# Designing a minibinder against deoxyribose-phosphate aldolase

The target is a bacterial deoxyribose-phosphate aldolase.

Target sequence: MLTVDELAQMIDHSILLPSLTDKDLVEGIAIARKYRVRCLVPKPYQAIRAKELLRGCDVRLCIAIGFPQGLNLPEVKRREAELALRQGAQELDMVINVSALKSGDHEYVERDIAGVVEVARRFGVPVKAILETCLLTDEEKVAGCRIAERAGAAFVKTSTATQPGGATVEDVRLMRATVGPRVVVKASGYITDIETTLALYEAGARCFGTSRTVNILEGLRRKLEE

Starting binder sequence: SLRRRARLAMLLLKIMAENLGNPKMELGFIKENIISIFKDVKEQFGLEEEIFEKYANMVKNAKSKEELFKILKEFKKVLKEVVKKKE

Computed backbone of the complex, before any changes:
Amino acid sequence: MLTVDELAQMIDHSILLPSLTDKDLVEGIAIARKYRVRCLVPKPYQAIRAKELLRGCDVRLCIAIGFPQGLNLPEVKRREAELALRQGAQELDMVINVSALKSGDHEYVERDIAGVVEVARRFGVPVKAILETCLLTDEEKVAGCRIAERAGAAFVKTSTATQPGGATVEDVRLMRATVGPRVVVKASGYITDIETTLALYEAGARCFGTSRTVNILEGLRRKLEE
Amino acid sequence: SLRRRARLAMLLLKIMAENLGNPKMELGFIKENIISIFKDVKEQFGLEEEIFEKYANMVKNAKSKEELFKILKEFKKVLKEVVKKKE
């Protein structure tokens, strides 16, 4: 049976929405520390402050790259990644170029991801590749996963949570089937309760991007007490 | 829809067959994924427990990628029959 502490170690607590403020950063860090989650994901411009506020705990700092649209030039994404890493990022969440993927330009997508992976490798930092699955066909999801794996991404991630669709059991199943054992499937986008989280876990997700950490973890606690 | 779920299940089986051709994919990992897909088919399409257990055990006991290819080929026929009964 999955424990509350085990699930917490799979959560990247997200505070990325542009409407969220410095108050939300402080509250997000308090939640992340209390529950001992895997990562905190603040906005990129908050990296230095978030790193300072996380001092003395095991919660890792994760910074989004090219977020949310992924349409930035590869050299811009690499520069963004370098800056985030110098500021203390311990993981990177980069958005792929969905338009290039849908256009069939697999080499461009691979080069874009690989460039960020190369920059991050110098710091020993894993890169998560966000596919934005709700914009993709099943065949494009398979292609995106394979491209990300070839490019050296350590995670393939479903969604930015800025599009109408988020994580689905079907997409997680497809992604888990596609990538090898060294690549983690991260489910993200509109994951708000324990029932949804457990369904995604059963489908093969082992990392969860969410802002509803408390609801999910307290939901598991209640379920285990039944 | 039934049609979409069936198409996805067929795609998952195709991916497993492709993974068997990938030397970087460990046999044990592929077996675990195949069994998970068979369980998903059972839940999605009402496959009988005895049939699921038969094919899951065949995967567990397989000693080569060639055996797994044969099992996947047979299971594709099972999937087609179960989908047909639901139509």

All structures and binding changes described here are computational predictions, not laboratory measurements.

## 1. What does N19E/S36T/K39N do to the starting design?

Prediction: It is expected to be a much weaker binder, so the starting design remains the current lead. Originally, binder N19 hydrogen-bonds to the backbone of target A177, binder K39 forms a salt bridge with target E202, and binder S36 grazes target R173. The mutant cannot be placed reliably, leaving its contacts unknown. Glutamate cannot donate a hydrogen bond as asparagine does, and K39N removes a positive charge; either could contribute.

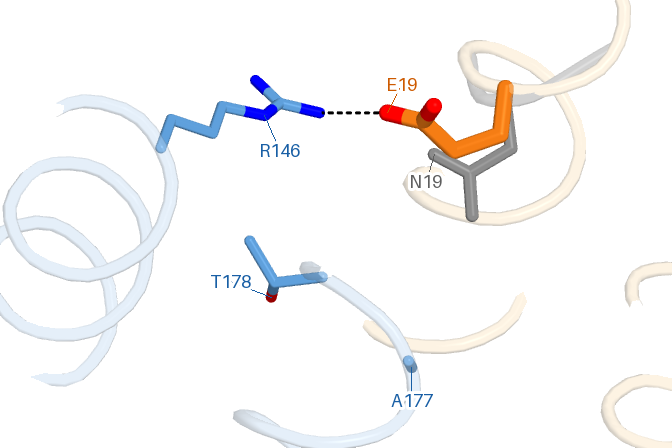
N19E near target R146, A177 and T178, with the old side chain gray, the new one orange and target residues blue. Dashes in these pictures mark polar contacts in a single prediction; a bond that most other predictions lack is treated as absent in the text.

## 2. How does M25L/F29Y compare with the current lead?

Prediction: Predicted affinity is far lower, and neither mutation is kept. Binder M25, in a loop, rests against target V179 and G180, whereas leucine only brushes G180 and P181. In the binder's second helix, Y29 retains phenylalanine's contacts with target G180 and P181, but trades packing against R176 for hydrogen bonds to R176 and the V179 backbone. These bonds may not make up for the looser packing.

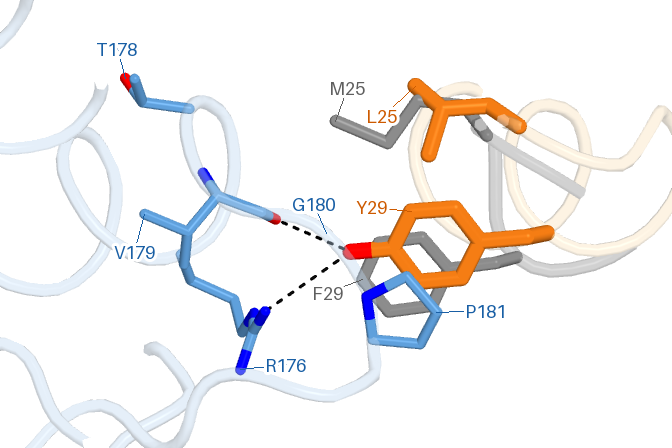
M25L/F29Y beside target R176, V179, G180 and P181.

## 3. What is the effect of D40H/E43L?

Prediction: The pair is predicted to strengthen binding, and this design becomes the current lead. Binder D40 hardly reaches target R173, while H40 both lies against that arginine and hydrogen-bonds to it. Binder position 43 has no consistent target contact before or after. Histidine's flat, polar ring plausibly suits the arginine, although the two mutations are not tested separately.

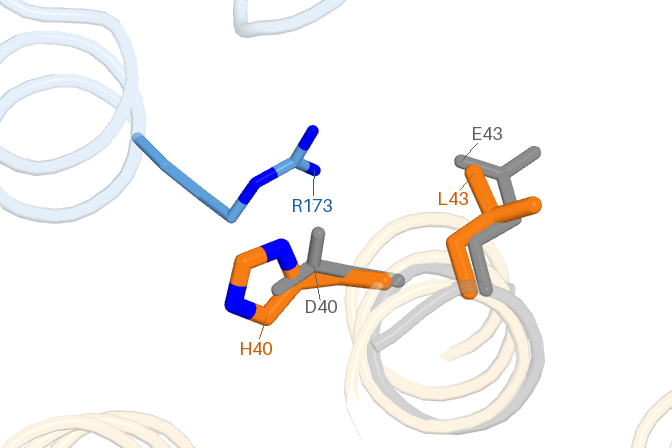
D40H/E43L shown with target R173.

## 4. How does the current lead respond to L11E/F29W/N33D?

Prediction: The calculation strongly disfavors this design, and it is dropped. In the current lead, binder L11 touches target D138 and L174, binder F29 covers target R176, G180 and P181, and binder N33 skims target R176 and A177. No dependable arrangement emerges for the mutant. A glutamate between an acidic residue and a leucine is a plausible liability, but the larger ring or the added aspartate could also be responsible.

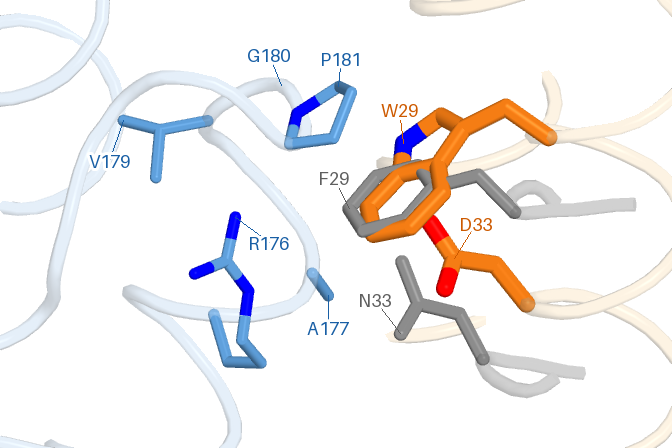
F29W/N33D near target R176, A177, G180 and P181.

## 5. Does K14R/N33V change predicted binding?

Prediction: The pair is predicted to be neutral, so the current lead stands. V33 settles against target A177, which asparagine only grazes, while binder position 14 makes no lasting contact as either lysine or arginine. Elsewhere, binder L8 loses contact with target L174, so one nonpolar contact may simply offset another.

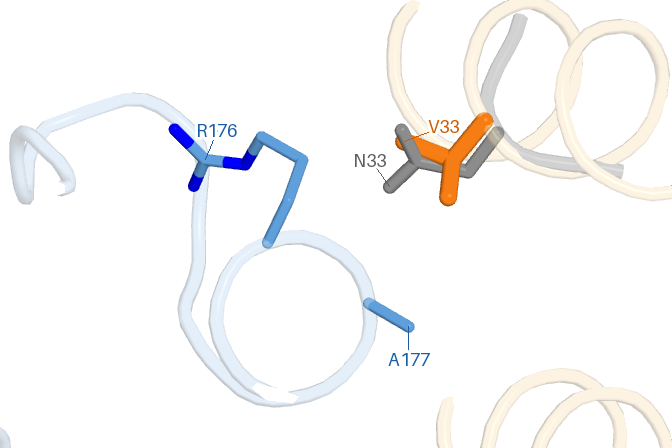
N33V beside target R176 and A177.

## 6. What happens with L8H/F29M/H40W?

Prediction: These mutations are predicted to weaken binding greatly and are discarded. Binder L8 lies against target E170 and L174; histidine stays on E170 and bonds to its backbone, but leaves L174. Binder M29 keeps target G180 and P181 while losing R176. Binder W40 still touches target R173, without histidine's hydrogen bond. Each mutation gives something up, so none can be singled out.

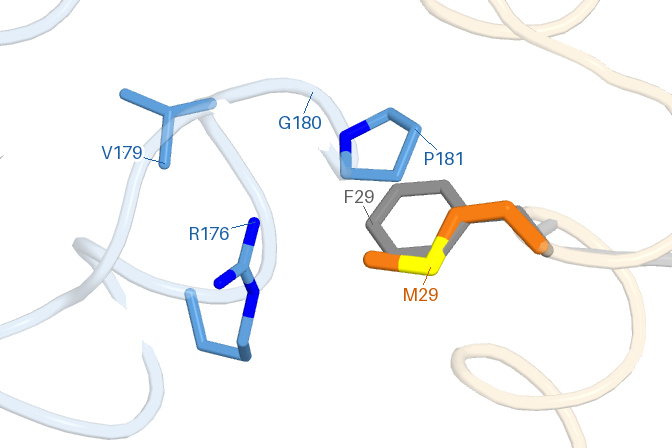
F29M with target R176, V179, G180 and P181.

## 7. How does M25K/F29W/H40Q fare?

Prediction: A much weaker binder is expected, and the current lead is retained. Binder K25 gains a salt bridge to target E149 and a hydrogen bond to the T178 backbone. However, binder W29 covers target V179, G180 and P181 without engaging R176. Target R173 still touches binder Q40, but loses its hydrogen bonds with binder positions 36 and 40 and its contact with binder L12. The losses around these two arginines may outweigh the new charge pair.

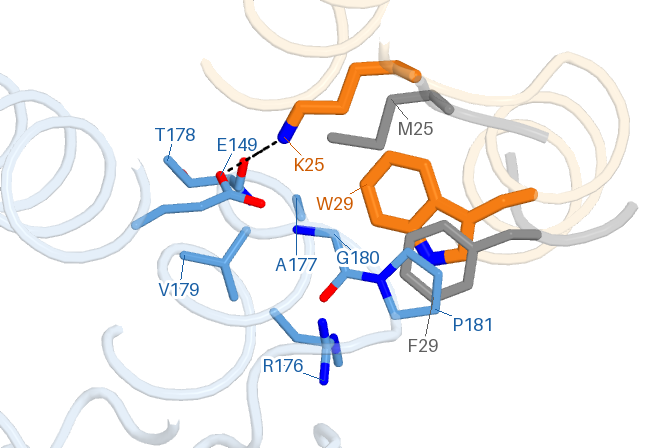
M25K/F29W among target E149, R176, T178, V179, G180 and P181.

## 8. What follows from M16A/N19W/K39N?

Prediction: The combination is predicted to be highly deleterious and is not adopted. Shortening binder M16 removes its contact with target A177, and K39N ends what is by now only a faint contact with target E202. Binder W19 preserves the hydrogen bond to the A177 backbone and spreads over target V179 and G180. Meanwhile, binder M25 shifts from target G180 to P181, and binder F29 loses target R176, suggesting that tryptophan crowds its neighbors.

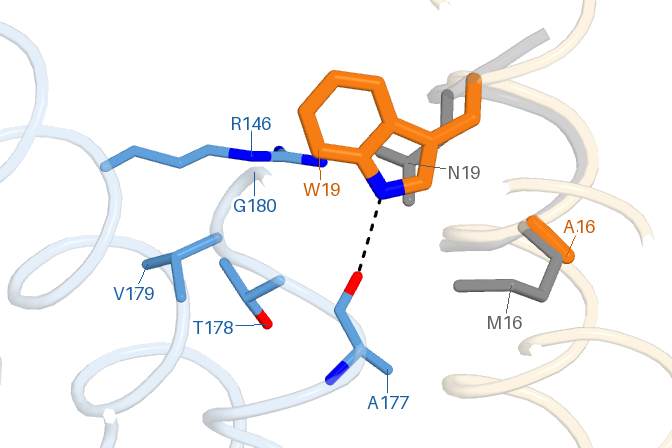
M16A/N19W near target A177, T178, V179 and G180.

## 9. Where does K14R/M25Y stand against the current lead?

Prediction: Predicted affinity is about the same, and the current lead stays. Binder R14 forms a new salt bridge with target E139. Where binder M25 only touches target G180, tyrosine lies against E149 and G180 and hydrogen-bonds to both, the latter through its backbone. Binder N19 also gains a bond to target R146, while binder L8 loses target L174. The contacts do not readily explain why these gains bring no benefit.

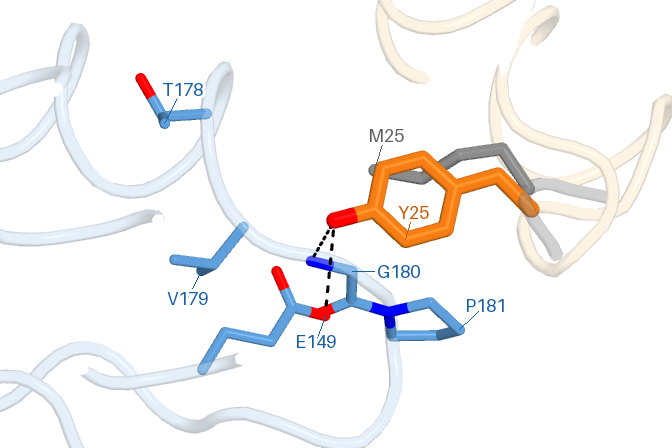
M25Y beside target E149, V179 and G180.

## 10. What does the calculation make of M25Y/E26P/N33V?

Prediction: This design is favored by the calculation and becomes the current lead, retaining D40H/E43L. Binder Y25 hydrogen-bonds to target E149 and the G180 backbone, and rests against E149, V179 and G180. Binder P26 meets target P181, where glutamate had no stable contact, and binder V33 sits against target A177.

Proline may stiffen the binder loop and help seat the tyrosine. M25Y and N33V each appear neutral alongside K14R, which points to E26P or to cooperation among the three, but E26P is not tested alone.

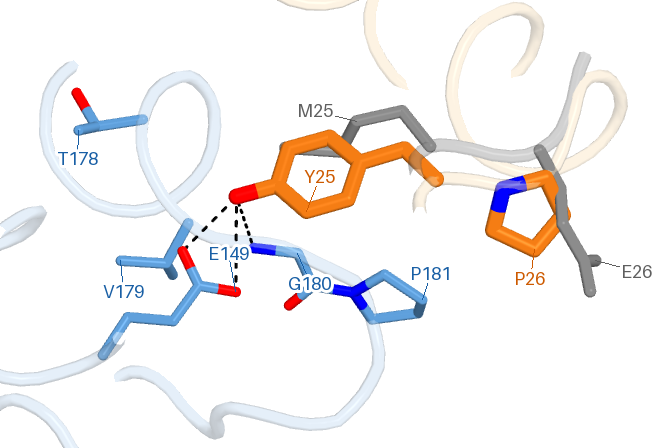
M25Y/E26P with target E149, V179, G180 and P181.

## 11. Does K14R/E67D make a difference?

Prediction: Binding is expected to be essentially unchanged, and neither mutation is carried forward. Binder R14 again pairs with target E139, a contact lysine does not sustain. Position 67, in the binder's fourth helix, has no regular target contact with either acidic side chain. The salt bridge may add little because water competes for its charged groups.

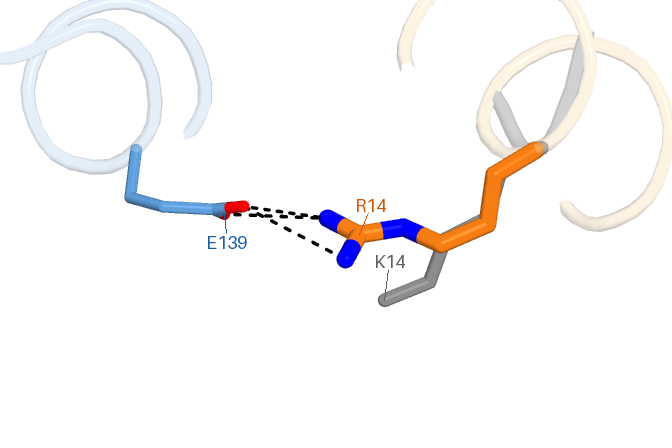
K14R shown with target E139.

## 12. What is the result of E18V/P26F?

Prediction: Predicted affinity is much lower, so the current lead is kept. Valine cannot reproduce the salt bridge between binder E18 and target R146, and phenylalanine replaces the compact proline that meets target P181. The mutant's position on the target is too uncertain to assign contacts. The lost charge pair and an altered loop are both possible causes.

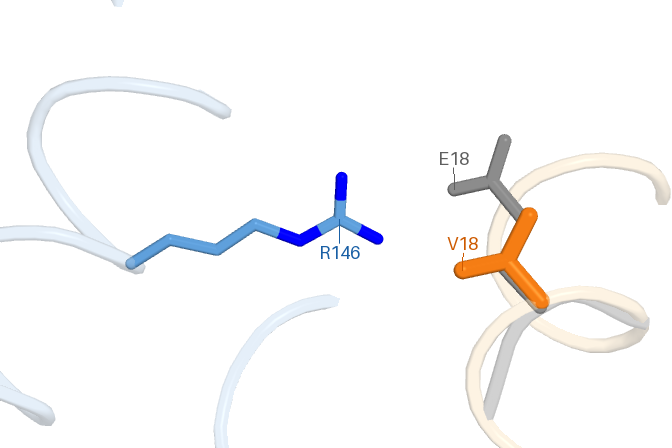
E18V near target R146, with the variant laid onto the earlier design's pose.

## 13. How does M10Y/K14R affect the design?

Prediction: The calculation neither favors nor disfavors it, and the current lead is unchanged. Binder position 10 has no persistent target contact as methionine or tyrosine. Binder R14 once more bridges to target E139, reinforcing the inference that this pairing contributes little.

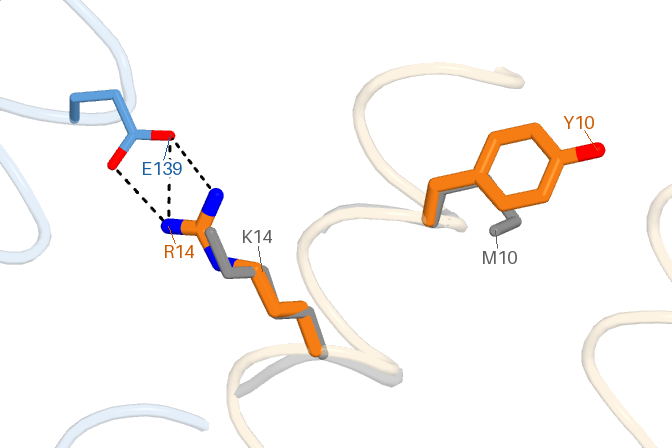
M10Y/K14R shown with target E139.

## 14. What comes of L8V/L12E/F29K?

Prediction: This set is predicted to weaken binding sharply and is rejected. Binder positions 8 and 12 both lose target L174, although binder E12 touches target A177 and forms a salt bridge with R173. Of phenylalanine's partners, binder K29 keeps only target P181, and binder Y25 loses target E149 and V179. New contacts appear, including a salt bridge from binder R4 to target D171, but they apparently cannot replace the lost nonpolar packing.

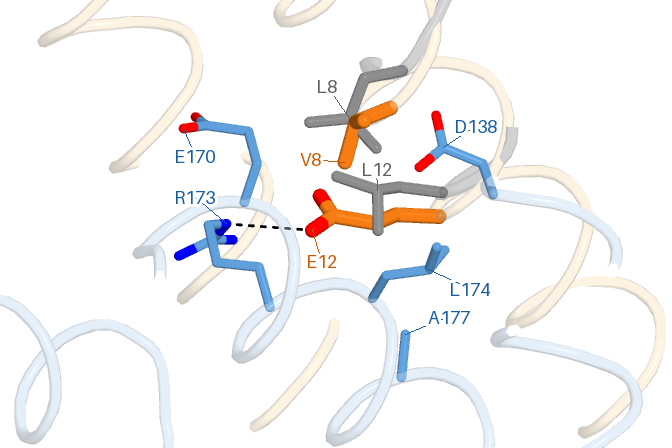
L8V/L12E among target E170, R173, L174 and A177.

## 15. Does I15V/V82A alter predicted affinity?

Prediction: An equally strong binder is expected, more or less, so the current lead remains. Binder I15 touches target A177, while valine meets V142, A177 and T178. Binder N19 gains hydrogen bonds to target R146 and the T178 backbone, but the backbone of binder S36 loses its bond to target R173. Binder position 82 has no sustained contact either way. The gains and the loss may balance.

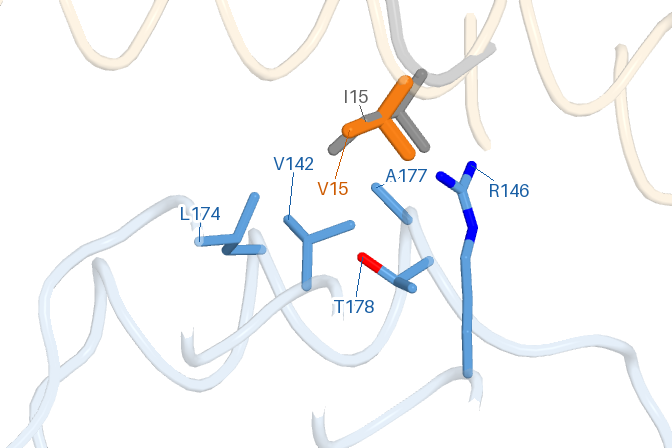
I15V beside target V142, A177 and T178.

## 16. What about I15V/E48P/K85A?

Prediction: These mutations are predicted to be neutral and are not retained. Binder V15 again adds target V142 and T178 to the A177 contact, and binder N19 bonds to target R146. Binder positions 48 and 85 do not consistently engage the target before or after. Position 15 seems to accommodate either branched side chain.

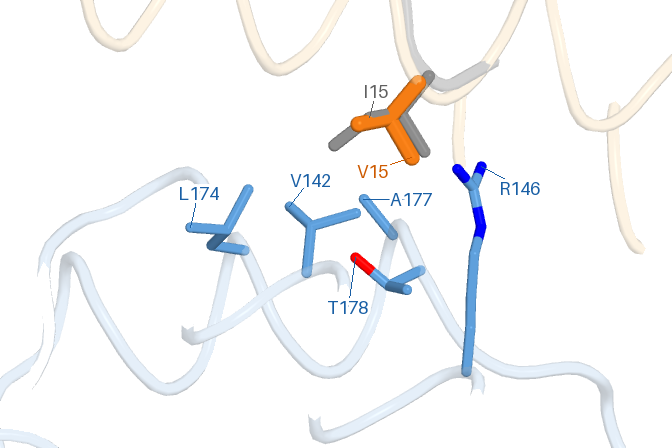
I15V with target V142, R146, A177 and T178.

## The final design

The best design overall is design 10, which carries M25Y/E26P/N33V/D40H/E43L. Its predicted affinity is higher than that of the starting design, and its interface is modelled with confidence.

Final binder sequence: SLRRRARLAMLLLKIMAENLGNPKYPLGFIKEVIISIFKHVKLQFGLEEEIFEKYANMVKNAKSKEELFKILKEFKKVLKEVVKKKE

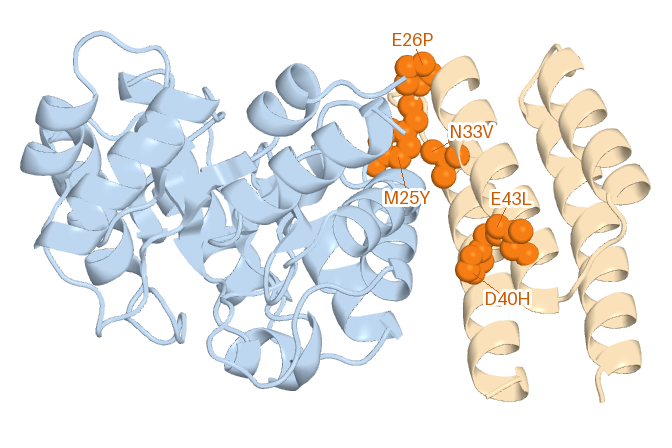
The whole final complex, with the target pale blue, the binder pale orange and side chains that differ from the start as orange spheres.

## What does this target want from a binder?

The predictions favor a nonpolar face on the binder's first helix, with L8, L11 and L12 around target L174, and I15 and M16 against target A177. Valine also appears acceptable at position 15. Polar contacts flank this face: binder R4 pairs with target D138, binder E18 pairs with target R146, and the compact binder N19 bonds to the target's A177 backbone.

Over the target's V179–P181 loop, the favored binder combination is Y25, which also reaches target E149, with P26 and F29. Further along the binder's second helix, the preferred design places a small nonpolar V33 against target A177 and offers target R173 hydrogen bonds from S36 and H40.

The calculations disfavor every design that replaces binder F29, puts polar or charged residues in place of the interface leucines, or changes E18, N19 or H40. Those mutations always come with others, so their individual costs are uncertain. Extra salt bridges or hydrogen bonds do not reliably raise predicted affinity, and the predictions argue against trading existing close packing for them.